The starting design was a nanobody (VHH) set against a hydroxylase from Mycobacterium, or possibly one domain of it, with all three of its CDR loops on a surface of helices and an adjoining loop. A prediction model generated every structure and binding outcome described here; none was measured.

Target sequence: MTAPKSPAPPAATSEQLTDSVSSGVSADHPGVNELFALLAYGEVAAFYRLTDEARMAPNLRGRINMASMAAAEMNHYEVLRDSLERRGVDVVPAMTKYASALENYHRG

Starting nanobody: QVQLQESGGGLVQAGDSLRLSCTTSGSAFSLLTMGWFRQAPGEEREFGASISVGGGTNYADSVKGRFTISRDNAKNTVYLQMNSLKAEDTAVYYCAAALIVVPLRLENVEYWGQGTQVTVSS

Folding the sequences together gives this model.
Amino acid sequence: MTAPKSPAPPAATSEQLTDSVSSGVSADHPGVNELFALLAYGEVAAFYRLTDEARMAPNLRGRINMASMAAAEMNHYEVLRDSLERRGVDVVPAMTKYASALENYHRG
Amino acid sequence: QVQLQESGGGLVQAGDSLRLSCTTSGSAFSLLTMGWFRQAPGEEREFGASISVGGGTNYADSVKGRFTISRDNAKNTVYLQMNSLKAEDTAVYYCAAALIVVPLRLENVEYWGQGTQVTVSS
């Protein structure tokens, strides 16, 4: 099994993955679809992490801030999904492929 | 969903400066390569300038040195500062965006604004 191109290790957050691509990815790079699927998976994972943190926040302002951040992660997911759909890629099967690869990596 | 809204177009004289703005709806601005294309009457839409997520810029040769693209992530806004305008800069200017990828080309633009007219009289 080959590792996905470019992405940070599975323990990396979606914020870290986003930072690693900040300079831009070549539009012609053959791994763009795989990268976008991996980033989409990371946004959903970040959403769940932030909702867990929001539940634990000590005050209402903190809970609202973390909920707002979680909503932004889902918005990022939707943009990635829409881009993949324009490329002819169904995001859920594509993310499932990378979720399996990342699961094996985590166990390593 | 991403929506782009341009502003700042108008009628100016050759040699003048003009600044265009494009505001992006939603929280996805930080994932977008942003740019400007332009379309003169009877011509194809052509690349003008782009700025990557991290701030790297690219310019068409015809505008290099006269136009400057910049972005303000706090305001979800990209700007095009146009100096030393010439009659041949007359066009409808379109804000354009694509997710992460560079270079920004006509075929990889994913979101378009509605356009703002810039007219440069001699």

Numbering runs sequentially along each chain, with no antibody scheme applied. CDR1 lay along the target helix carrying Ala72, Asn75, His76 and Val79, and CDR2 met target Ser22. In CDR3, Leu99 and Ile100 covered a hydrophobic target patch around Phe36, while the main chain paired with the target loop at Val25 and Ala27. At the edges, binder Arg105 formed a salt bridge with target Asp28, and binder Glu110 and Tyr111 reached target Arg86.

## Design 1: p.Leu31Asn

Binder Leu31, in CDR1, rested against target His76. With asparagine there, predicted affinity was far lower than for the starting design, which was kept. The variant could not be placed on the target with confidence. Asparagine is close to leucine in size but polar, so the loss of nonpolar contact was the likely cause.

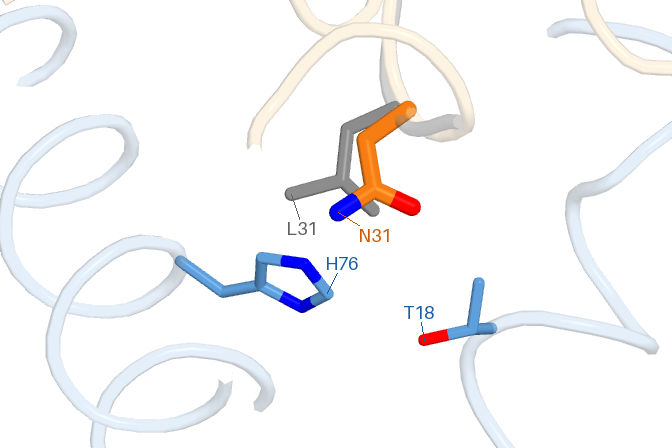
The p.Leu31Asn variant laid onto the earlier pose, with the old side chain gray, the new one orange, and target Thr18 and His76 blue. Here and below, any dashes link polar atoms that lie close in one sampled model; the discussion ignores those that don't recur across predictions.

## Design 2: p.Val102Phe

Binder Val102, in CDR3, touched target Gly24 and made main-chain hydrogen bonds with Val25 and Ala27. With phenylalanine in place, the binder was predicted to outbind the starting design, and the mutation was carried forward.

Phe102 kept the Gly24 contact and the bond to Val25, though not the bond to Ala27. Elsewhere, binder Ser52 gained a hydrogen bond to the backbone of target Ser22, and binder Ile100 came off target Val25. A broad ring may suit the exposed backbone around a glycine, but the gain could also have come from a small reseating of the loops.

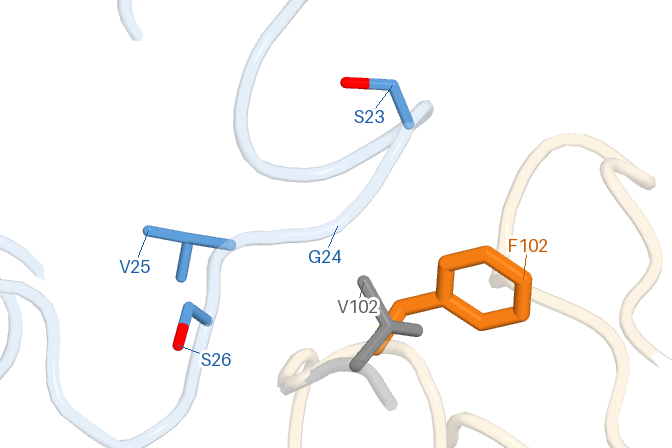
The p.Val102Phe site with target Ser23, Gly24, Val25 and Ser26.

## Design 3: p.Tyr111Trp

In the best design so far, binder Tyr111 at the end of CDR3 only grazed target Val79 and Arg86. For the binder carrying tryptophan, the modelled association was probably less favorable, and tyrosine stayed. The larger ring did settle against Val79, but binder Glu110 lost its packing on Arg86, which may have been a poor exchange.

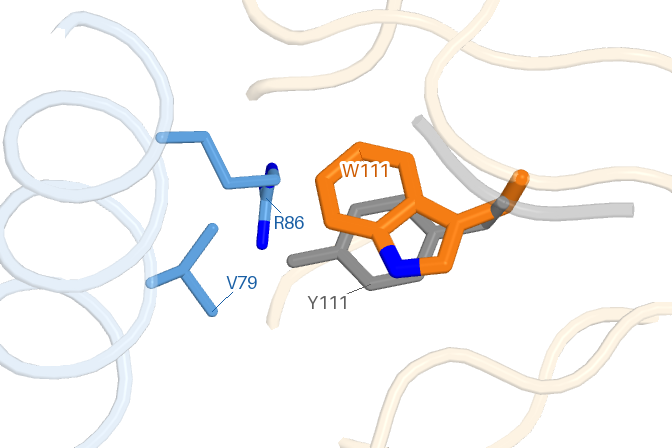
The p.Tyr111Trp mutation beside target Val79 and Arg86.

## Design 4: p.Glu110Asp

Binder Glu110, in CDR3, hydrogen-bonded to target Ser83 and lay against Arg86, forming a salt bridge with it. Aspartate was computed to be a large regression from the best design so far, with no reliable binding geometry. The charge was unchanged, so I suspect that a side chain one methylene shorter could not reach the same partners.

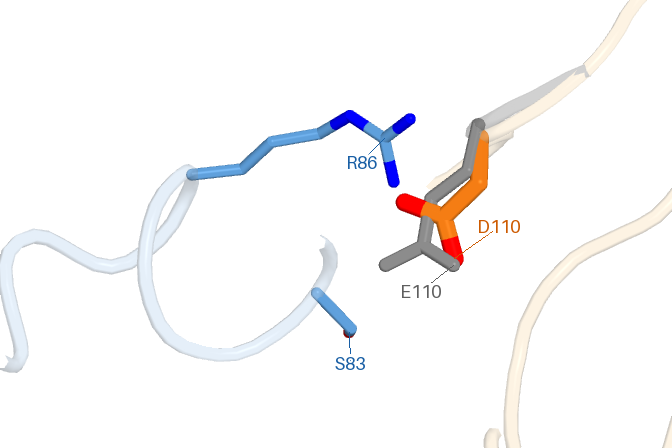
The p.Glu110Asp variant overlaid on the earlier pose, with target Ser83 and Arg86.

## Design 5: p.Ser27Leu

Binder Ser27, in CDR1, touched target Ala72 and hydrogen-bonded to Asn75, while its backbone bonded to His76. The change to leucine hurt predicted binding and was dropped. Leu27 packed against Ala72 and Asn75, and its backbone bonded to Asn75 and His76. However, the hydroxyl's hydrogen bond was gone, and binder Val53 lost contact with target Ser22. The extra packing apparently did not repay those losses.

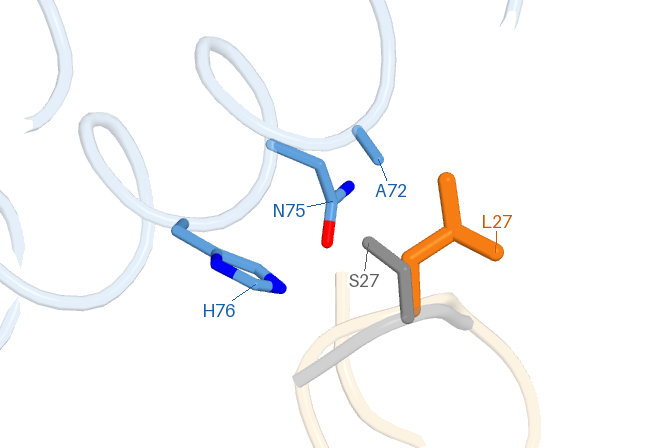
The p.Ser27Leu site with target Ala72, Asn75 and His76.

## Design 6: p.Ser52Gly

Binder Ser52, in CDR2, hydrogen-bonded to the backbone of target Ser22. With glycine, the complex was predicted to be far more loosely bound, and serine was retained. No dependable arrangement emerged. Glycine removes the hydroxyl and frees the main chain, and either could have unsettled CDR2.

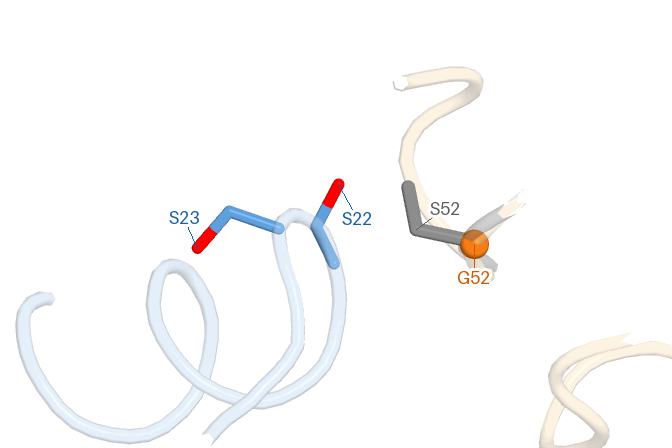
The p.Ser52Gly variant superposed on the earlier pose, near target Ser22 and Ser23.

## Design 7: p.Phe102Ser

Binder Phe102 lay against target Gly24 and paired its backbone with Val25. Serine gave far lower predicted affinity than the best design so far, and its position on the target was uncertain. Serine can in principle make the same main-chain bond, which suggested that a nonpolar side chain helped hold this stretch in place.

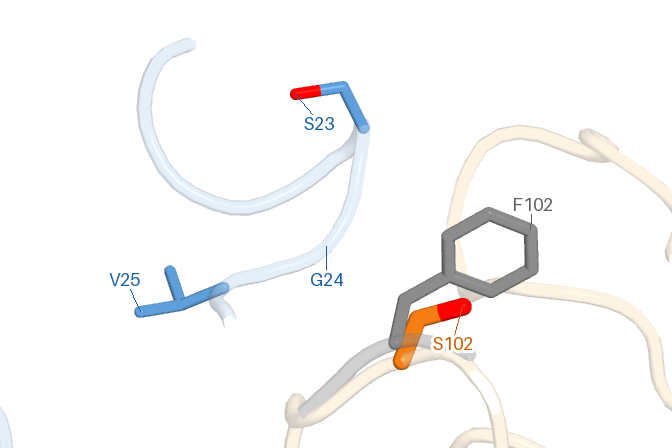
The p.Phe102Ser mutation with target Ser23, Gly24 and Val25.

## Design 8: p.Val101Phe

The neighboring CDR3 residue, Val101, touched target Ala27. With phenylalanine in place, the binder was expected to underperform the best design so far by a wide margin. There was no trustworthy complex to inspect, but the ring may have been too bulky for a position so close to the target loop.

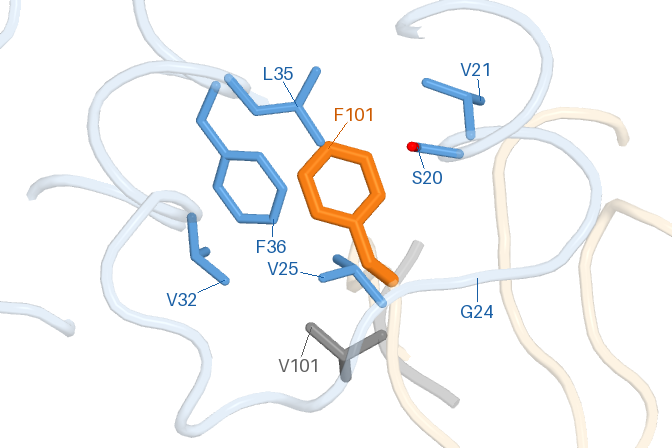
The p.Val101Phe variant laid onto the earlier pose, with target residues including Val21, Val25, Val32, Leu35 and Phe36.

## Design 9: p.Leu99Met

Binder Leu99, in CDR3, sat among target Phe36, Val79, Leu80 and Ser83. For the methionine variant, the computed association was strongly disfavored, and leucine stayed. The binder found no convincing seat. Methionine is also hydrophobic, so its greater length and flexibility were the more plausible problem.

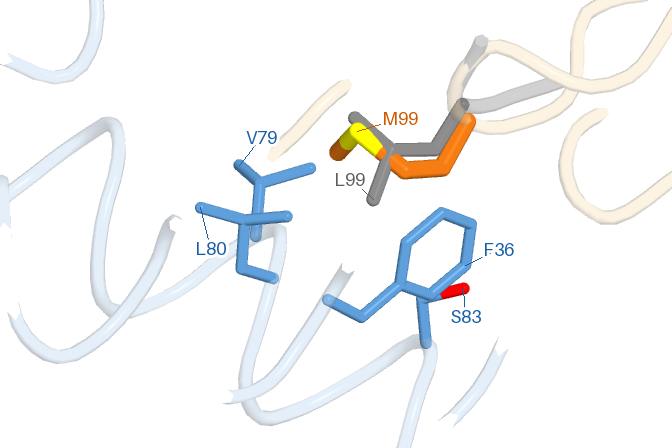
The p.Leu99Met site among target Phe36, Val79, Leu80 and Ser83.

## Design 10: p.Glu110Leu

Leucine replaced binder Glu110, the partner of target Ser83 and Arg86. The prediction was a steep step down from the best design so far, with no well-defined placement. Leucine can supply neither the hydrogen bond nor the salt bridge. Taken with the aspartate result, this suggested that the position needed both glutamate's carboxylate and its reach.

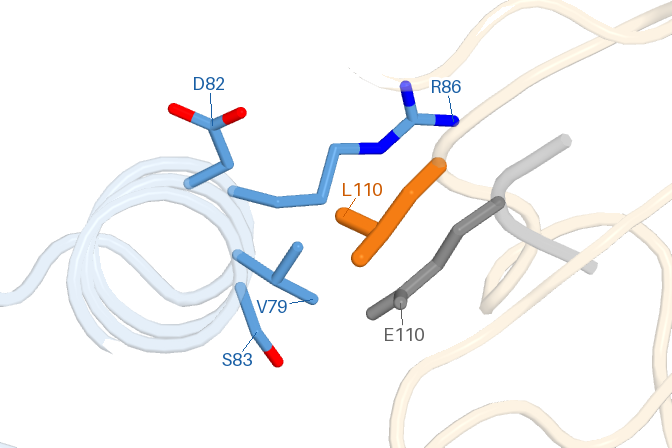
The p.Glu110Leu mutation with target Val79, Asp82, Ser83 and Arg86.

## Design 11: p.Ala28His

Binder Ala28, in CDR1, leaned on target Val79. The change to histidine badly hurt modelled binding and was discarded. Its contacts could not be assigned reliably. My reading was that CDR1 ran close enough to the helix to admit a methyl group but not an imidazole ring.

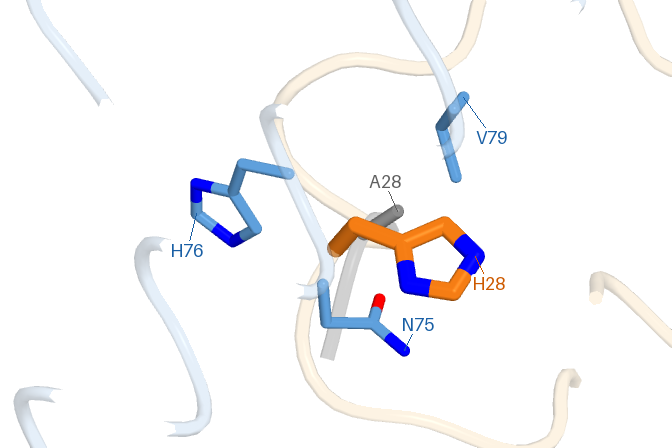
The p.Ala28His variant overlaid on the earlier pose, with target Asn75, His76 and Val79.

## Design 12: p.Ile100Gln

Binder Ile100, in CDR3, packed against target Val21 and Phe36. With glutamine, the modelled complex seemed much more loosely bound than the best design so far and had no settled orientation. An amide among these nonpolar side chains would probably shed water without finding replacement hydrogen bonds.

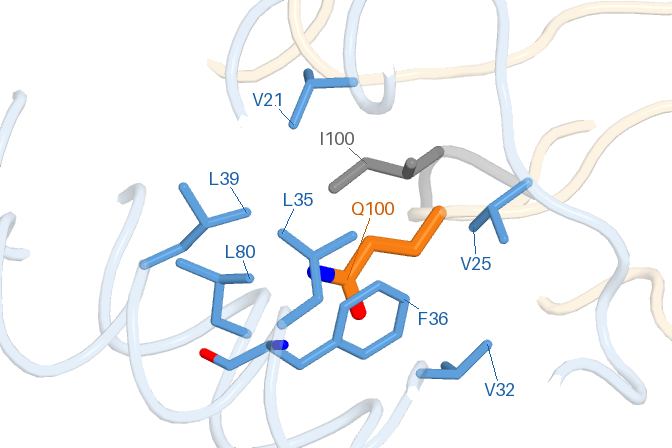
The p.Ile100Gln variant on the earlier pose, with target residues including Val21, Phe36, Leu39 and Leu80.

## Design 13: p.Leu99Val

Valine replaced binder Leu99, which contacted target Phe36, Val79, Leu80 and Ser83. Predicted affinity was higher, and p.Leu99Val/p.Val102Phe became the best design so far.

Val99 kept Phe36 and Ser83 but gave up Val79 and Leu80, and binder Leu31 now reached Leu80 instead. The shorter, beta-branched residue may have stiffened CDR3 and let CDR1 settle closer. Together with the methionine result, this pointed to a preference for a compact hydrophobic side chain, even one that touched less of the target itself.

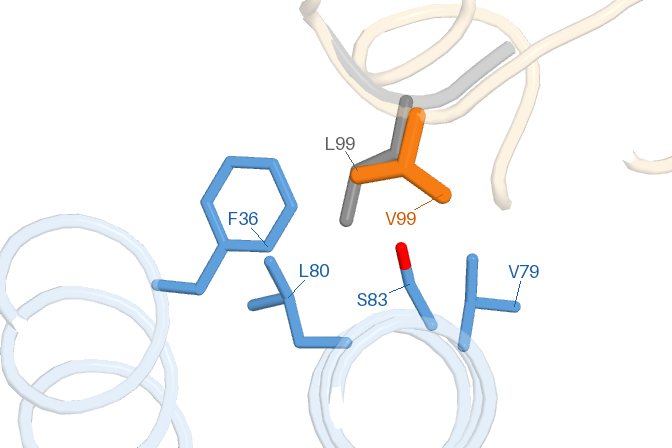
The p.Leu99Val site among target Phe36, Val79, Leu80 and Ser83.

## Design 14: p.Val101Gly

Binder Val101 now rested on both Ser26 and Ala27 of the target. With glycine in place, the binder was predicted to fall far short of the best design so far, and it could not be positioned securely. Glycine would remove that packing and loosen the loop. Since phenylalanine had also fared badly, the site seemed to need an intermediate size.

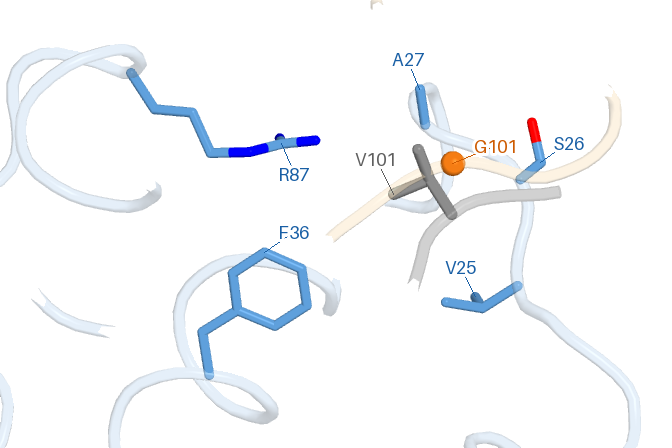
The p.Val101Gly variant superposed on the earlier pose, with target Val25, Ser26, Ala27, Phe36 and Arg87.

## Design 15: p.Ser30Phe

Binder Ser30, in CDR1, made only glancing contact with target His76. With phenylalanine, the predicted association was about on par with the best design so far, and the mutation was not adopted. The ring packed against His76, and binder Ser27 gained a hydrogen bond to that histidine, while binder Phe102 lost contact with target Gly24. These changes may have roughly cancelled.

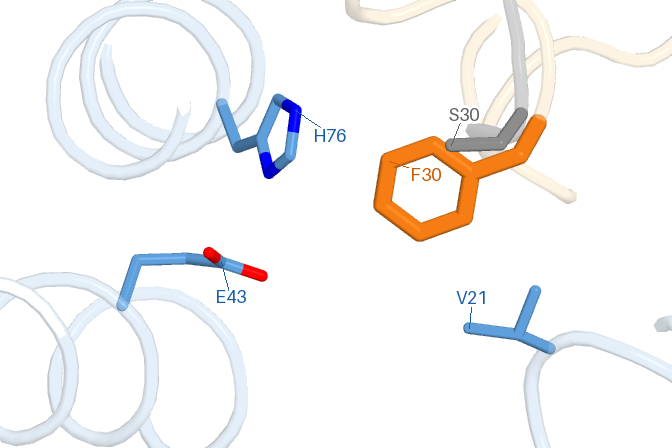
The p.Ser30Phe mutation with target Val21, Glu43 and His76.

## Design 16: p.Phe102Arg

Arginine replaced binder Phe102, which touched target Gly24 and bonded through its backbone to Val25. The computed result was a large regression, so phenylalanine stayed. Arg102 preserved both interactions and even added a hydrogen bond to the backbone of target Ser23, so the contacts did not explain the loss. The cost of ordering and partly desolvating a long, charged side chain was one possibility.

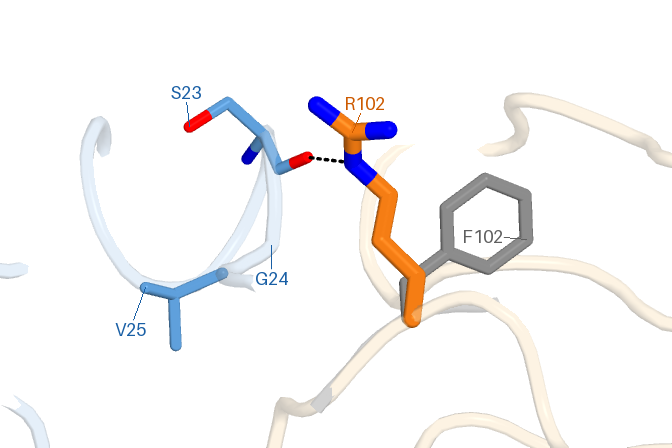
The p.Phe102Arg site with target Ser23, Gly24 and Val25.

## Design 17: p.Leu31Arg

Binder Leu31 by now lay against both His76 and Leu80 of the target. The change to arginine severely hurt predicted binding and was set aside. It yielded no credible docked structure. As with asparagine, a polar group was probably unwelcome here, and arginine's length could have added crowding.

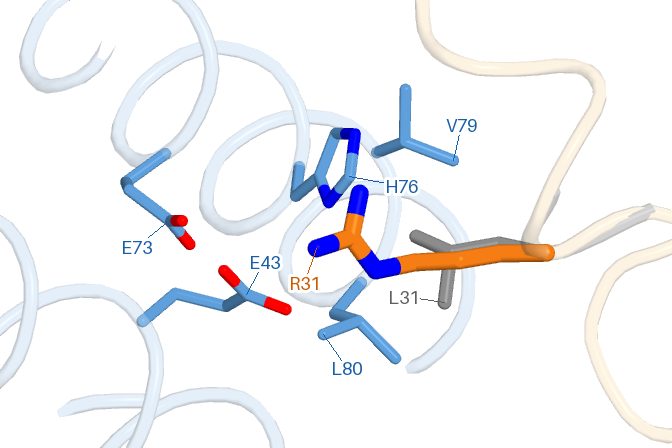
The p.Leu31Arg variant laid onto the earlier pose, with target Glu43, Glu73, His76, Val79 and Leu80.

## Design 18: p.Asn108Val

Binder Asn108, in CDR3, just brushed target Ala27. With valine, the complex was predicted to be more tightly bound, and the mutation joined p.Leu99Val/p.Val102Phe. Val108 packed against Ala27, although binder Val101 lost its contact with target Ser26. A small hydrophobic side chain was presumably a better partner for alanine's methyl group than an amide had been.

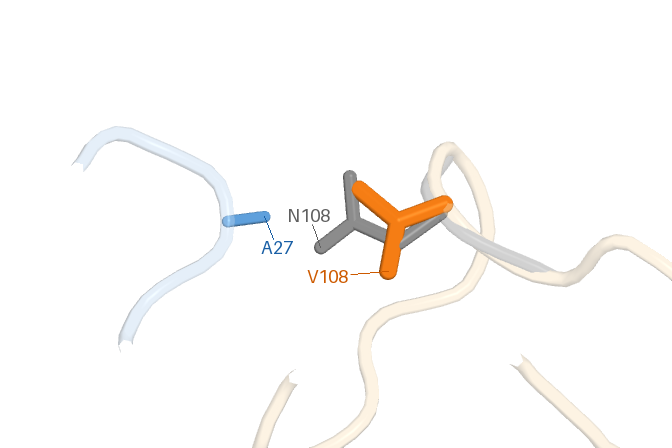
The p.Asn108Val mutation beside target Ala27.

## Design 19: p.Leu31Gly

Glycine removed the side chain of binder Leu31, which still touched target His76 and Leu80. Predicted affinity was far lower than for the best design so far, and leucine was kept. The binding mode was unresolved. Glycine adds neither bulk nor charge, so lost hydrophobic packing was the simplest explanation common to all three replacements here.

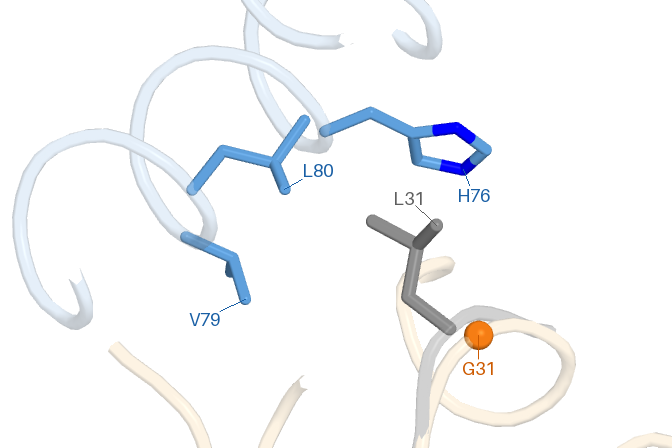
The p.Leu31Gly variant overlaid on the earlier pose, with target His76, Val79 and Leu80.

## The best design and what the target wants

The best design overall was p.Leu99Val/p.Val102Phe/p.Asn108Val, with all three mutations in CDR3. It was predicted to bind far better than the starting design, and its interface was modelled with confidence.

Final nanobody: QVQLQESGGGLVQAGDSLRLSCTTSGSAFSLLTMGWFRQAPGEEREFGASISVGGGTNYADSVKGRFTISRDNAKNTVYLQMNSLKAEDTAVYYCAAAVIVFPLRLEVVEYWGQGTQVTVSS

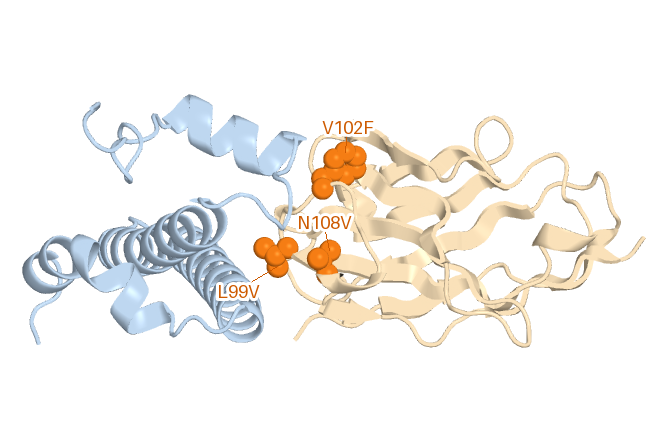
The whole final complex, with the target pale blue, the binder pale orange, and the side chains of p.Leu99Val/p.Val102Phe/p.Asn108Val as orange spheres.

The predictions favored a closely fitted hydrophobic center. On the binder, that meant leucine at 31 against target His76 and Leu80, compact valine at 99 against Phe36 and Ser83, and isoleucine at 100 against Val21 and Phe36. Along the target loop, they favored binder valines at 101 and 108 beside Ala27, and phenylalanine at 102, whose backbone paired with Val25. That residue no longer packed against target Gly24 in the final model, so its benefit may have been indirect.

Around this center, the predictions favored small or precisely placed binder side chains: Ser27 for target Asn75, Ala28 for Val79, Ser52 for the Ser22 backbone, and Glu110 for Ser83 and Arg86. Tyrosine was probably preferable to tryptophan at binder 111, while position 30 accepted a ring without benefit. The salt bridge from binder Arg105 to target Asp28 and the backbone bonds from binder Val53 and Gly54 to target Ser22 were present in the final model, but those residues were never varied.

The predictions argued against polar or charged residues at binder 31, 100 and 102, glycine at 31, 52 and 101, longer or bulkier side chains at 27, 28, 99 and 101, and a shortened or nonpolar replacement for Glu110.